Q: What surface of the target, arsenate reductase from a BD1-7 clade bacterium, does this nanobody cover?

A: Two neighboring stretches of helix and loop, where exposed nonpolar side chains lie among charged ones. All structures and binding outcomes here come from computation, not from measurement.

Q: Here is the target: MNILFICTHNRCRSIVAEAVGNHVRQLHERNDIHFASAGSEPEGQVFPGAIEHLGSHGINTDGLRSKSWDELEDFKADIVIPVCDKAAGEACPLFLAPALRIQWPLSDPSKIALDPASTQEQANAAFATLISTLTQRIETMIQIIDSTPDLQQLGERLQAVAD

And the starting nanobody: QVQLAESGGGLVQAGGSLRLSCAASGRTDSLYNMGWFRQAPGKERDFVAGIRLSEGKLYYADSVKGRFTITRDNYKNTLYLQMDSLKPEDTAVYYCKGVYYDERLNKLIEVWGQGTLVTVSS

A model of the two together, with the target as the first chain:
Amino acid sequence: MNILFICTHNRCRSIVAEAVGNHVRQLHERNDIHFASAGSEPEGQVFPGAIEHLGSHGINTDGLRSKSWDELEDFKADIVIPVCDKAAGEACPLFLAPALRIQWPLSDPSKIALDPASTQEQANAAFATLISTLTQRIETMIQIIDSTPDLQQLGERLQAVAD
Amino acid sequence: QVQLAESGGGLVQAGGSLRLSCAASGRTDSLYNMGWFRQAPGKERDFVAGIRLSEGKLYYADSVKGRFTITRDNYKNTLYLQMDSLKPEDTAVYYCKGVYYDERLNKLIEVWGQGTLVTVSS
């Protein structure tokens, strides 16, 4: 089962989702589940705050990079998850057309970290909330995958995780 | 790896104008934002105005909107705060703040200048 998180720039939210996803599936010894991330207009650089906060939460950051979804054909995504409204509205490459699509909207903690009015405490809390939200959603996703053999029912149940 | 130095504080009459400067030095290409905060005696440090450097987006506290203007000199890596129509309640120590990436620590770091005193007399 291959899950692809997308956001337009692939620099913060989708990067954190990939890292948390692989961390959680490794804790459950799920070598049959893989997470990746990409963007339609990648910035080319991961937001350093994402790397910092993943590291401080004990999550491996090796190999995380900002990349185009055009590079992911060989990943063979079974599920595609846009994590922002802009990405949810984008036309994706034809090779992603067979994939099950669900939307998991996430707040952007980099917006808070980059706001000159924000405190370090506010930025820390925003990243902690993102990581906690993703951890809970991915724990639930793994259970839903195991109990839901029907793909349409799988899509409906996975979409409900974000509700 | 980034240092900030404020200048331009002083005594000014109510209704007057003053321009503060915040010069950034060191690895200034790693800066994400810069801004001004102020602290009056016995009060908390409050946000005044700032800039998100990637897109140049400007932010102003409601109390200074329309009176204060941020500008930036990219050559000198200097942020300016033009303060017009000054009031006695604008009296405070003004601090420059920046957020930058320190690659040695692999962390975003908050850096502050030393502060510059602005006194507005009635």
């Amino acid at each position: 089962m291959n899950i692809l998180f997308i956001c337009t720039h692939n620099r913060c939210r989708s990067i954190v989702a990939e890292a948390v996803g692989n961390h959680v599936r490794q804790l459950h010894e799920r070598n049959d589940i893989h997470f990746a991330s990409a963007g339609s207009e990648p910035e080319g650089q991961v937001f350093p705050g994402a790397i910092e906060h993943l590291g401080s939460h004990g999550i491996n950051t090796d190999g995380l990079r900002s990349k185009s979804w055009d590079e992911l054909e060989d990943f063979k995504a079974d599920i595609v998850i846009p994590v922002c409204d802009k990405a949810a509205g984008e036309a994706c490459p034809l090779f992603l057309a067979p994939a099950l699509r669900i939307q998991w909207p996430l707040s952007d903690p980099s917006k808070i970290a980059l706001d000159p009015a924000s405190t370090q405490e506010q930025a820390n809390a925003a990243f902690a909330t993102l990581i906690s939200t993703l951890t809970q959603r991915i724990e639930t996703m793994i259970q839903i995958i195991d109990s839901t053999p029907d793909l349409q029912q799988l899509g409906e149940r996975l979409q409900a995780v974000a509700d | 790896q980034v240092q900030l130095a404020e200048s331009g504080g002083g005594l000014v009459q109510a209704g007057g104008s003053l321009r503060l400067s915040c010069a950034a030095s060191g690895r200034t290409d790693s800066l994400y934002n810069m801004g001004w905060f102020r602290q009056a005696p016995g009060k908390e440090r409050d946000f005044v105005a700032g800039i998100r450097l990637s897109e140049g987006k400007l932010y102003y506290a409601d109390s200074v909107k329309g009176r204060f203007t941020i500008t930036r000199d990219n050559y000198k890596n200097t942020l300016y705060l033009q303060m017009d129509s000054l009031k006695p309640e604008d009296t405070a120590v003004y601090y420059c703040k920046g957020v930058y990436y320190d690659e040695r620590l692999n962390k975003l770091i908050e850096v502050w200048g030393q502060g510059t005193l602005v006194t507005v007399s009635s």

Numbering each chain sequentially, what touches what?

A: In CDR1, the binder's Tyr32 lies against target Phe47, Pro48 and Leu114, while its Asn33 hydrogen-bonds to the Leu114 backbone. CDR2 meets target Leu114 through Pro116, and CDR3 reaches Pro48 and Glu52. Substitutions always name binder residues.

Q: The first design makes I51M and Y59D in CDR2. Ile51 grazes target Pro116, and Tyr59 rests against Asp115 and Pro116. What happens?

A: It is predicted to bind worse. Met51 still only grazes Pro116, while Asp59 puts a negative charge near target Asp115, where repulsion is likely.

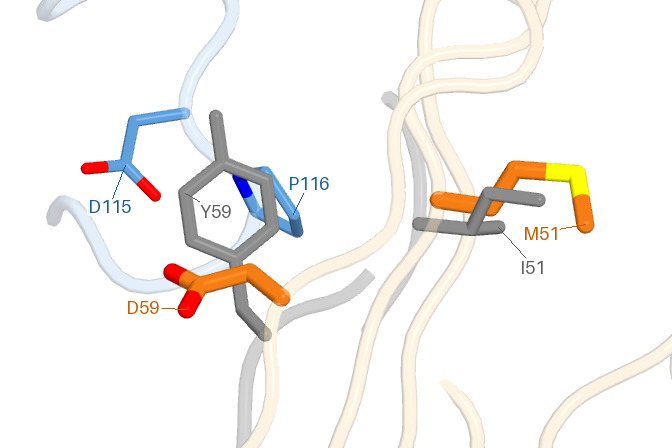
Y59D and I51M near target Asp115 and Pro116, with old side chains gray, new ones orange and target residues blue. Throughout, dashed lines are the polar contacts of just the one model drawn; the text counts only contacts that most of the models share.

Q: What about I51W with R52Y, where Arg52 leans on target Leu114?

A: Predicted affinity decreases. The binder has no reliable placement, so contacts cannot explain why, though two new rings may crowd CDR2.

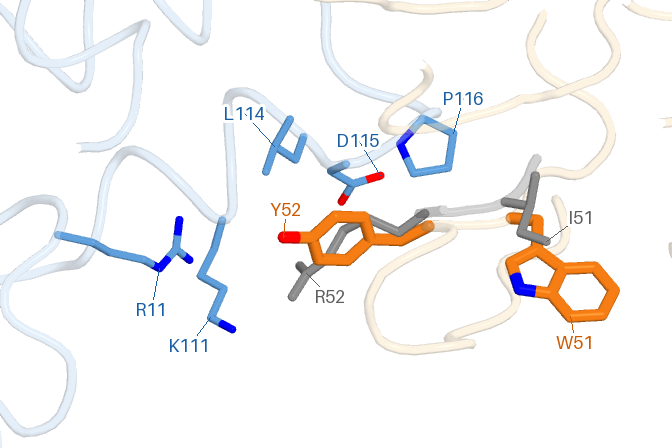
R52Y and I51W near target Lys111, Leu114 and Pro116.

Q: And Y32I with Y101R? Tyr32 touches target Phe47, Pro48 and Leu114; Tyr101, in CDR3, touches Pro48.

A: The pair is predicted to be harmful. Arg101 still meets Pro48, but Ile32 reaches only Leu114. Reduced coverage may matter, though neither substitution is tested alone.

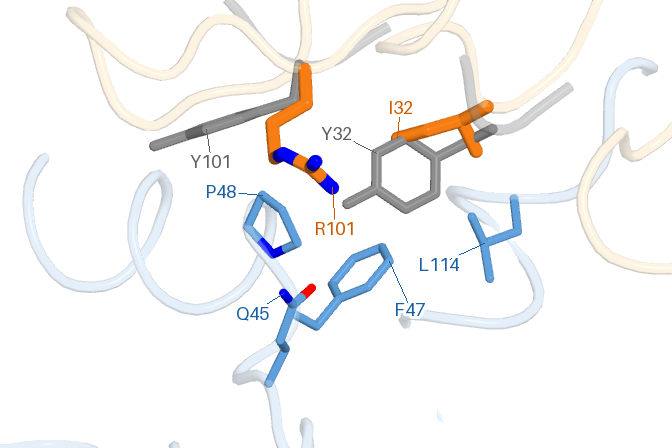
Y32I and Y101R beside target Phe47, Pro48 and Leu114.

Q: What do R52S and I109V do? Arg52 contacts target Leu114, and Ile109 in CDR3 has no lasting partner.

A: They are predicted to boost binding, and this design becomes the baseline. Ser52 keeps the Leu114 contact, while Val109 stays clear. Shedding a long, positive side chain near target Lys111 may help, but the credit cannot be divided.

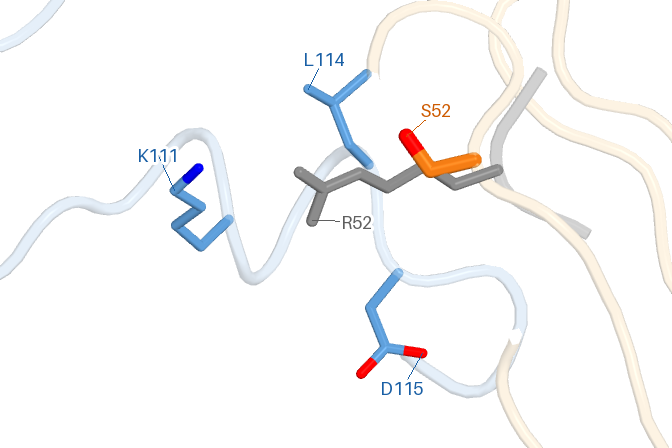
R52S near target Lys111, Leu114 and Asp115.

Q: How about E55D and Y59L? Glu55 in CDR2 forms a salt bridge with target Lys111, and Tyr59 covers Asp115 and Pro116.

A: Predicted affinity decreases sharply, and the pose is uncertain. Aspartate may be too short for the bridge, and leucine lacks the ring's flat face.

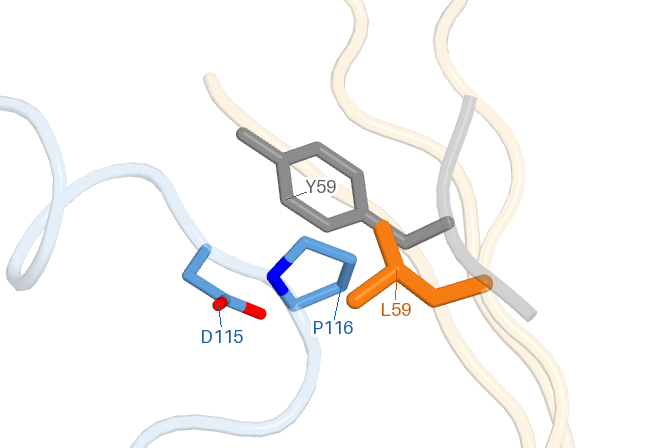
Y59L beside target Asp115 and Pro116.

Q: Take Y32W with N33M. Tyr32 spans target Phe47, Pro48 and Leu114; Asn33 bonds to the Leu114 backbone and touches Pro116.

A: This design is predicted to bind worse. Trp32 adds target Gln45, and the binder's Ser54 and Glu55 engage Arg11. However, Met33 loses the backbone bond, and the binder's Lys97 loses its own to Pro116. Those losses may outweigh the gains.

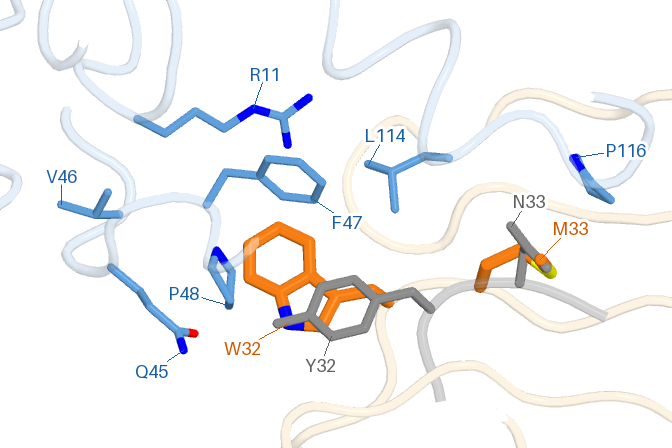
Y32W and N33M among target Gln45, Phe47, Leu114 and Pro116.

Q: And Y32D with Y101F, replacing the two tyrosines that touch target Pro48?

A: They are predicted to diminish binding greatly, leaving no dependable pose. Aspartate would be costly to bury against target Phe47 and Leu114, a plausible cause.

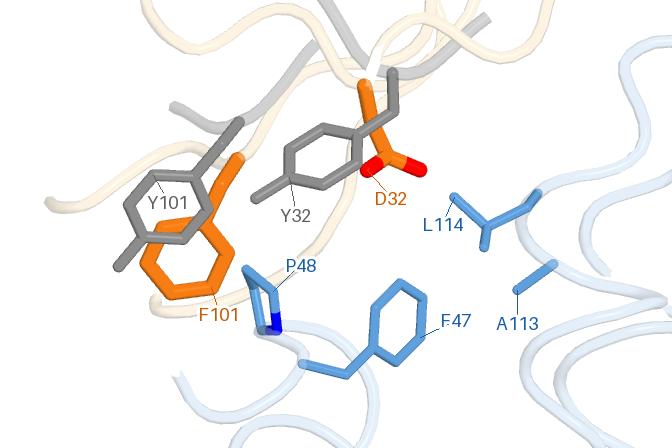
Y32D and Y101F near target Phe47, Pro48 and Leu114.

Q: What of G35R and Y101L? Gly35 in CDR1 brushes target Pro116, and Tyr101 sits on Pro48.

A: The design is predicted to bind far worse, with its placement unresolved. A glycine's space probably cannot accommodate arginine.

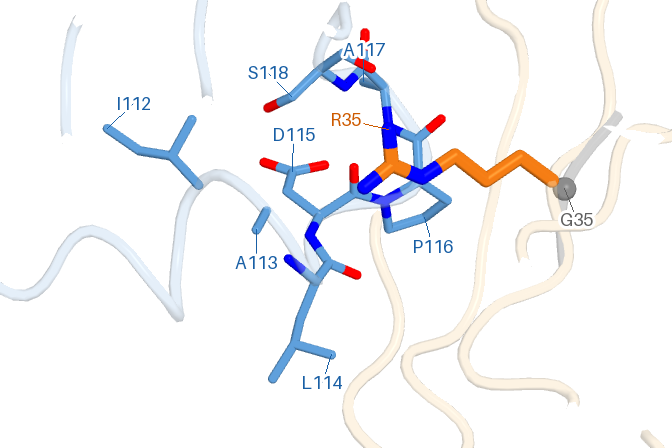
G35R, with the variant overlaid on the earlier pose, near target Leu114 through Ser118.

Q: Consider L31I and N106Q. Leu31 in CDR1 makes no consistent contact, and Asn106 in CDR3 skims target Ile51 and Glu52.

A: Predicted affinity increases, so both join the baseline. Ile31 remains off the target and Gln106 only skims Glu52, which leaves the gain unexplained.

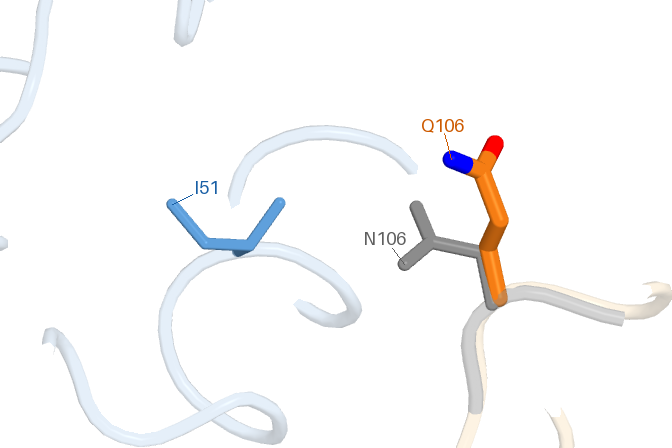
N106Q near target Ile51.

Q: How do S54N and L108F fare? Ser54 in CDR2 grazes target Leu114. Leu108 in CDR3 touches target Phe47, and its backbone bonds to Glu52.

A: Together they are predicted to be harmful. Asn54 makes only glancing contacts, while Phe108 trades the old partners for target His53, Asn124 and Phe127. That suggests a shift to a less favorable pose.

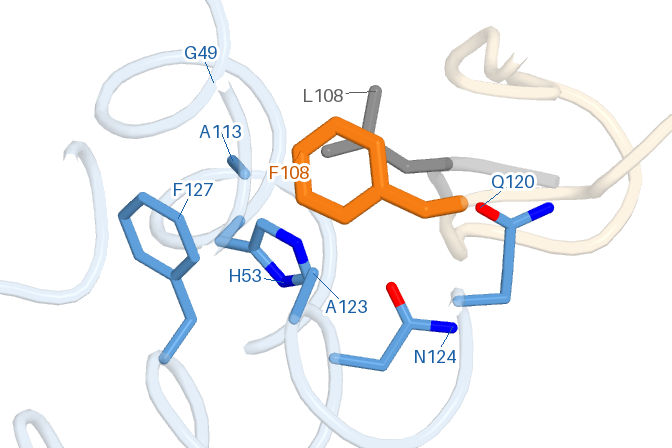
L108F, with the old binder overlaid on the new pose, near target His53, Asn124 and Phe127.

Q: And G35T with I51L, both at residues that lightly touch target Pro116?

A: Predicted affinity decreases steeply, and no trustworthy pose emerges. Both designs that enlarge Gly35 fare badly, hinting at little room there, though each carries another substitution.

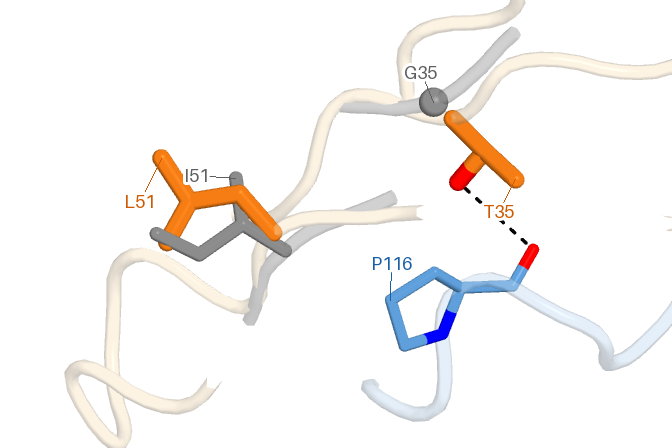
G35T and I51L beside target Pro116.

Q: What about Y32E and Y101D, at the tyrosines facing target Phe47, Pro48 and Leu114?

A: They are predicted to be very harmful, and the binder's position is unclear. Charge against this nonpolar patch is again a likely problem.

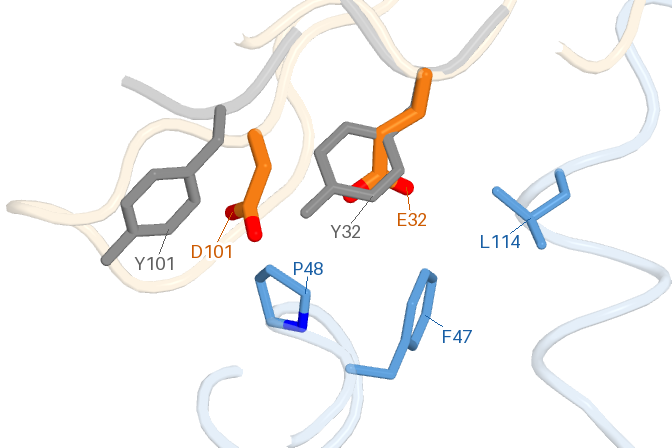
Y32E and Y101D, with the variant overlaid on the earlier pose, near target Phe47, Pro48 and Leu114.

Q: Suppose Y32L comes with S52T. Tyr32 covers that patch, and Ser52 now just brushes target Leu114 and Pro116.

A: The pair is predicted to be harmless, with no clear gain, so the baseline stands. Leu32 only grazes Leu114 and the binder's Glu55 loses touch with it, but Thr52 fits against it, perhaps compensating.

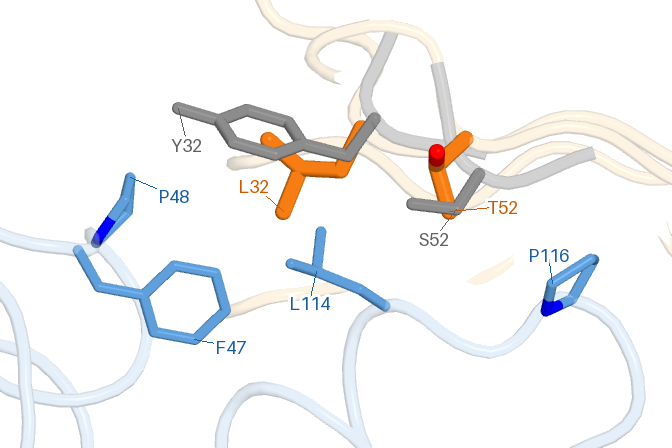
Y32L and S52T near target Phe47, Leu114 and Pro116.

Q: And Y59G with K107A? Tyr59 lies over target Asp115 and Pro116, and Lys107 in CDR3 against Glu52.

A: This is predicted to diminish binding severely, with no settled pose. Removing two large side chains presumably strips support from both sides of the interface.

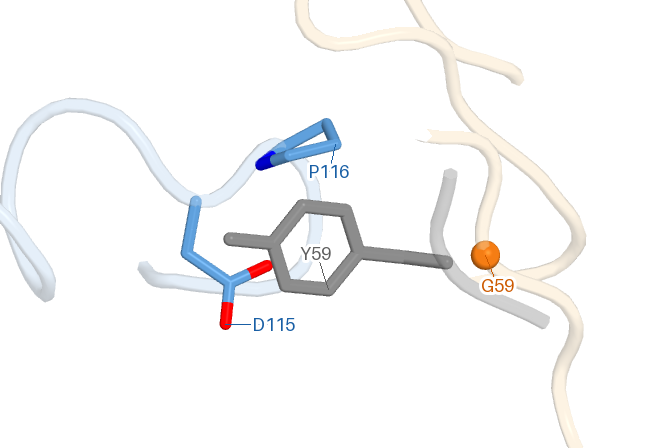
Y59G beside target Asp115 and Pro116.

Q: What if Y32L is paired with Y101D, again replacing the tyrosines at target Pro48?

A: Predicted affinity is about unchanged, and neither is kept. Asp101 contacts Pro48, Leu32 skims target Phe47 and Leu114, and the binder's Leu108 leaves Phe47. This differs from the Y32E and Y101D design only at position 32, which implicates the glutamate in that predicted loss. Position 101 can evidently tolerate charge.

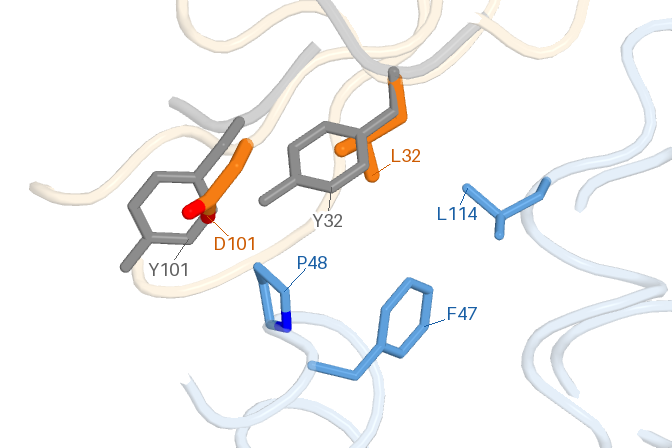
Y32L and Y101D near target Phe47, Pro48 and Leu114.

Q: How about Y32I with S54L? Tyr32 touches target Phe47, Pro48 and Leu114, and Ser54 scarcely reaches Leu114.

A: This design is predicted to bind better and becomes the baseline. Ile32 contacts Phe47 and Leu114, Leu54 settles against Leu114, and the backbone of the binder's Leu108 gains a bond to target Gln120. Enclosing Leu114 with nonpolar side chains may help. Y32I also appears in a design predicted to be weaker, so context seems important.

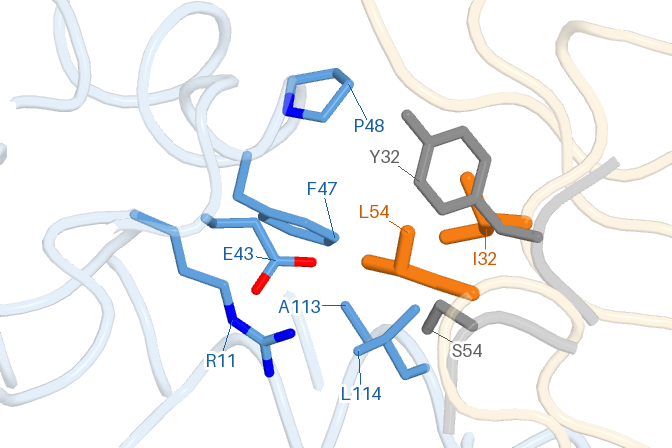
Y32I and S54L around target Phe47, Pro48 and Leu114.

Q: What do N33L and Y59T do? Asn33 now bonds to the backbone of target Ala113 and Leu114, and Tyr59 covers Asp115 and Pro116.

A: They are predicted to diminish binding. Leu33 touches Leu114 and Pro116 without those bonds, and Thr59 hardly reaches its partners. The binder's Glu55 gains a salt bridge to target Arg11, but Ile32 and Leu108 lose nonpolar contacts, suggesting a looser fit.

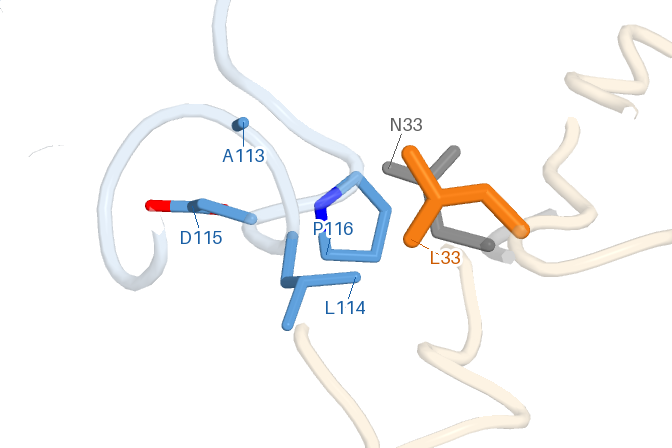
N33L beside target Ala113 through Pro116.

Q: And N33V with Y101V, given Asn33's backbone bonds and Tyr101's contact with target Pro48?

A: The pair is predicted to be neutral, leaving the baseline in place. Val33 touches target Leu114 and Pro116, Val101 keeps Pro48, and Ile32 loses target Phe47. Asn33's bonds therefore seem dispensable here, perhaps because compact valine fits the space.

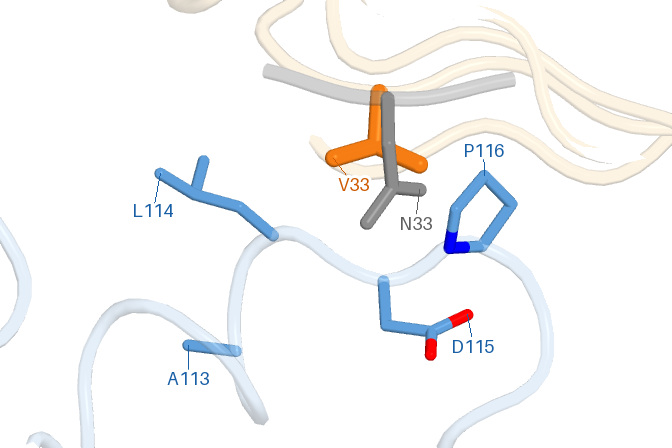
N33V beside target Ala113 through Pro116.

Q: Which design is best overall?

A: The one carrying L31I, Y32I, R52S, S54L, N106Q and I109V. It is predicted to bind far better than the start, with a confidently modelled interface.

Its sequence is: QVQLAESGGGLVQAGGSLRLSCAASGRTDSIINMGWFRQAPGKERDFVAGISLLEGKLYYADSVKGRFTITRDNYKNTLYLQMDSLKPEDTAVYYCKGVYYDERLQKLVEVWGQGTLVTVSS

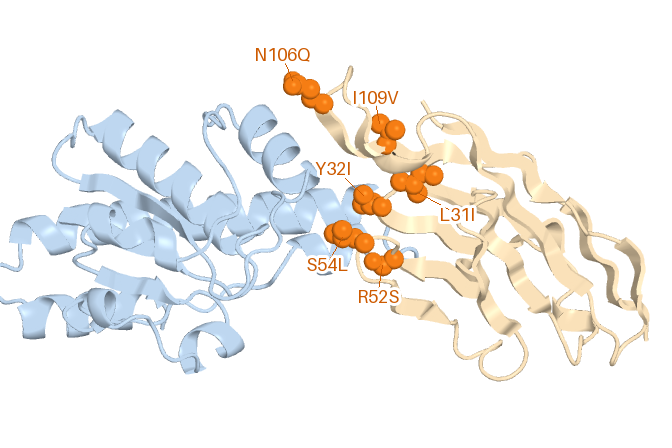
The final complex, with the target pale blue, the binder pale orange and side chains differing from the start as orange spheres.

Q: What does this target want from a binder?

A: The predictions favor nonpolar cover for target Phe47 and Leu114, from the binder's Ile32, Leu54 and Leu108, with a small residue at 52. Around target Pro116, they favor the rings of binder Tyr59 and framework Phe47, a compact side chain at 33, and Lys97 bonding to the target backbone. The binder's Glu55 pairs with target Lys111 and its Lys107 meets Glu52, while position 101 is more forgiving.

They disfavor acidic residues at binder position 32, replacing Tyr59, enlarging Gly35, and phenylalanine at 108. Since the substitutions come in pairs, most of these single-position preferences remain inferences.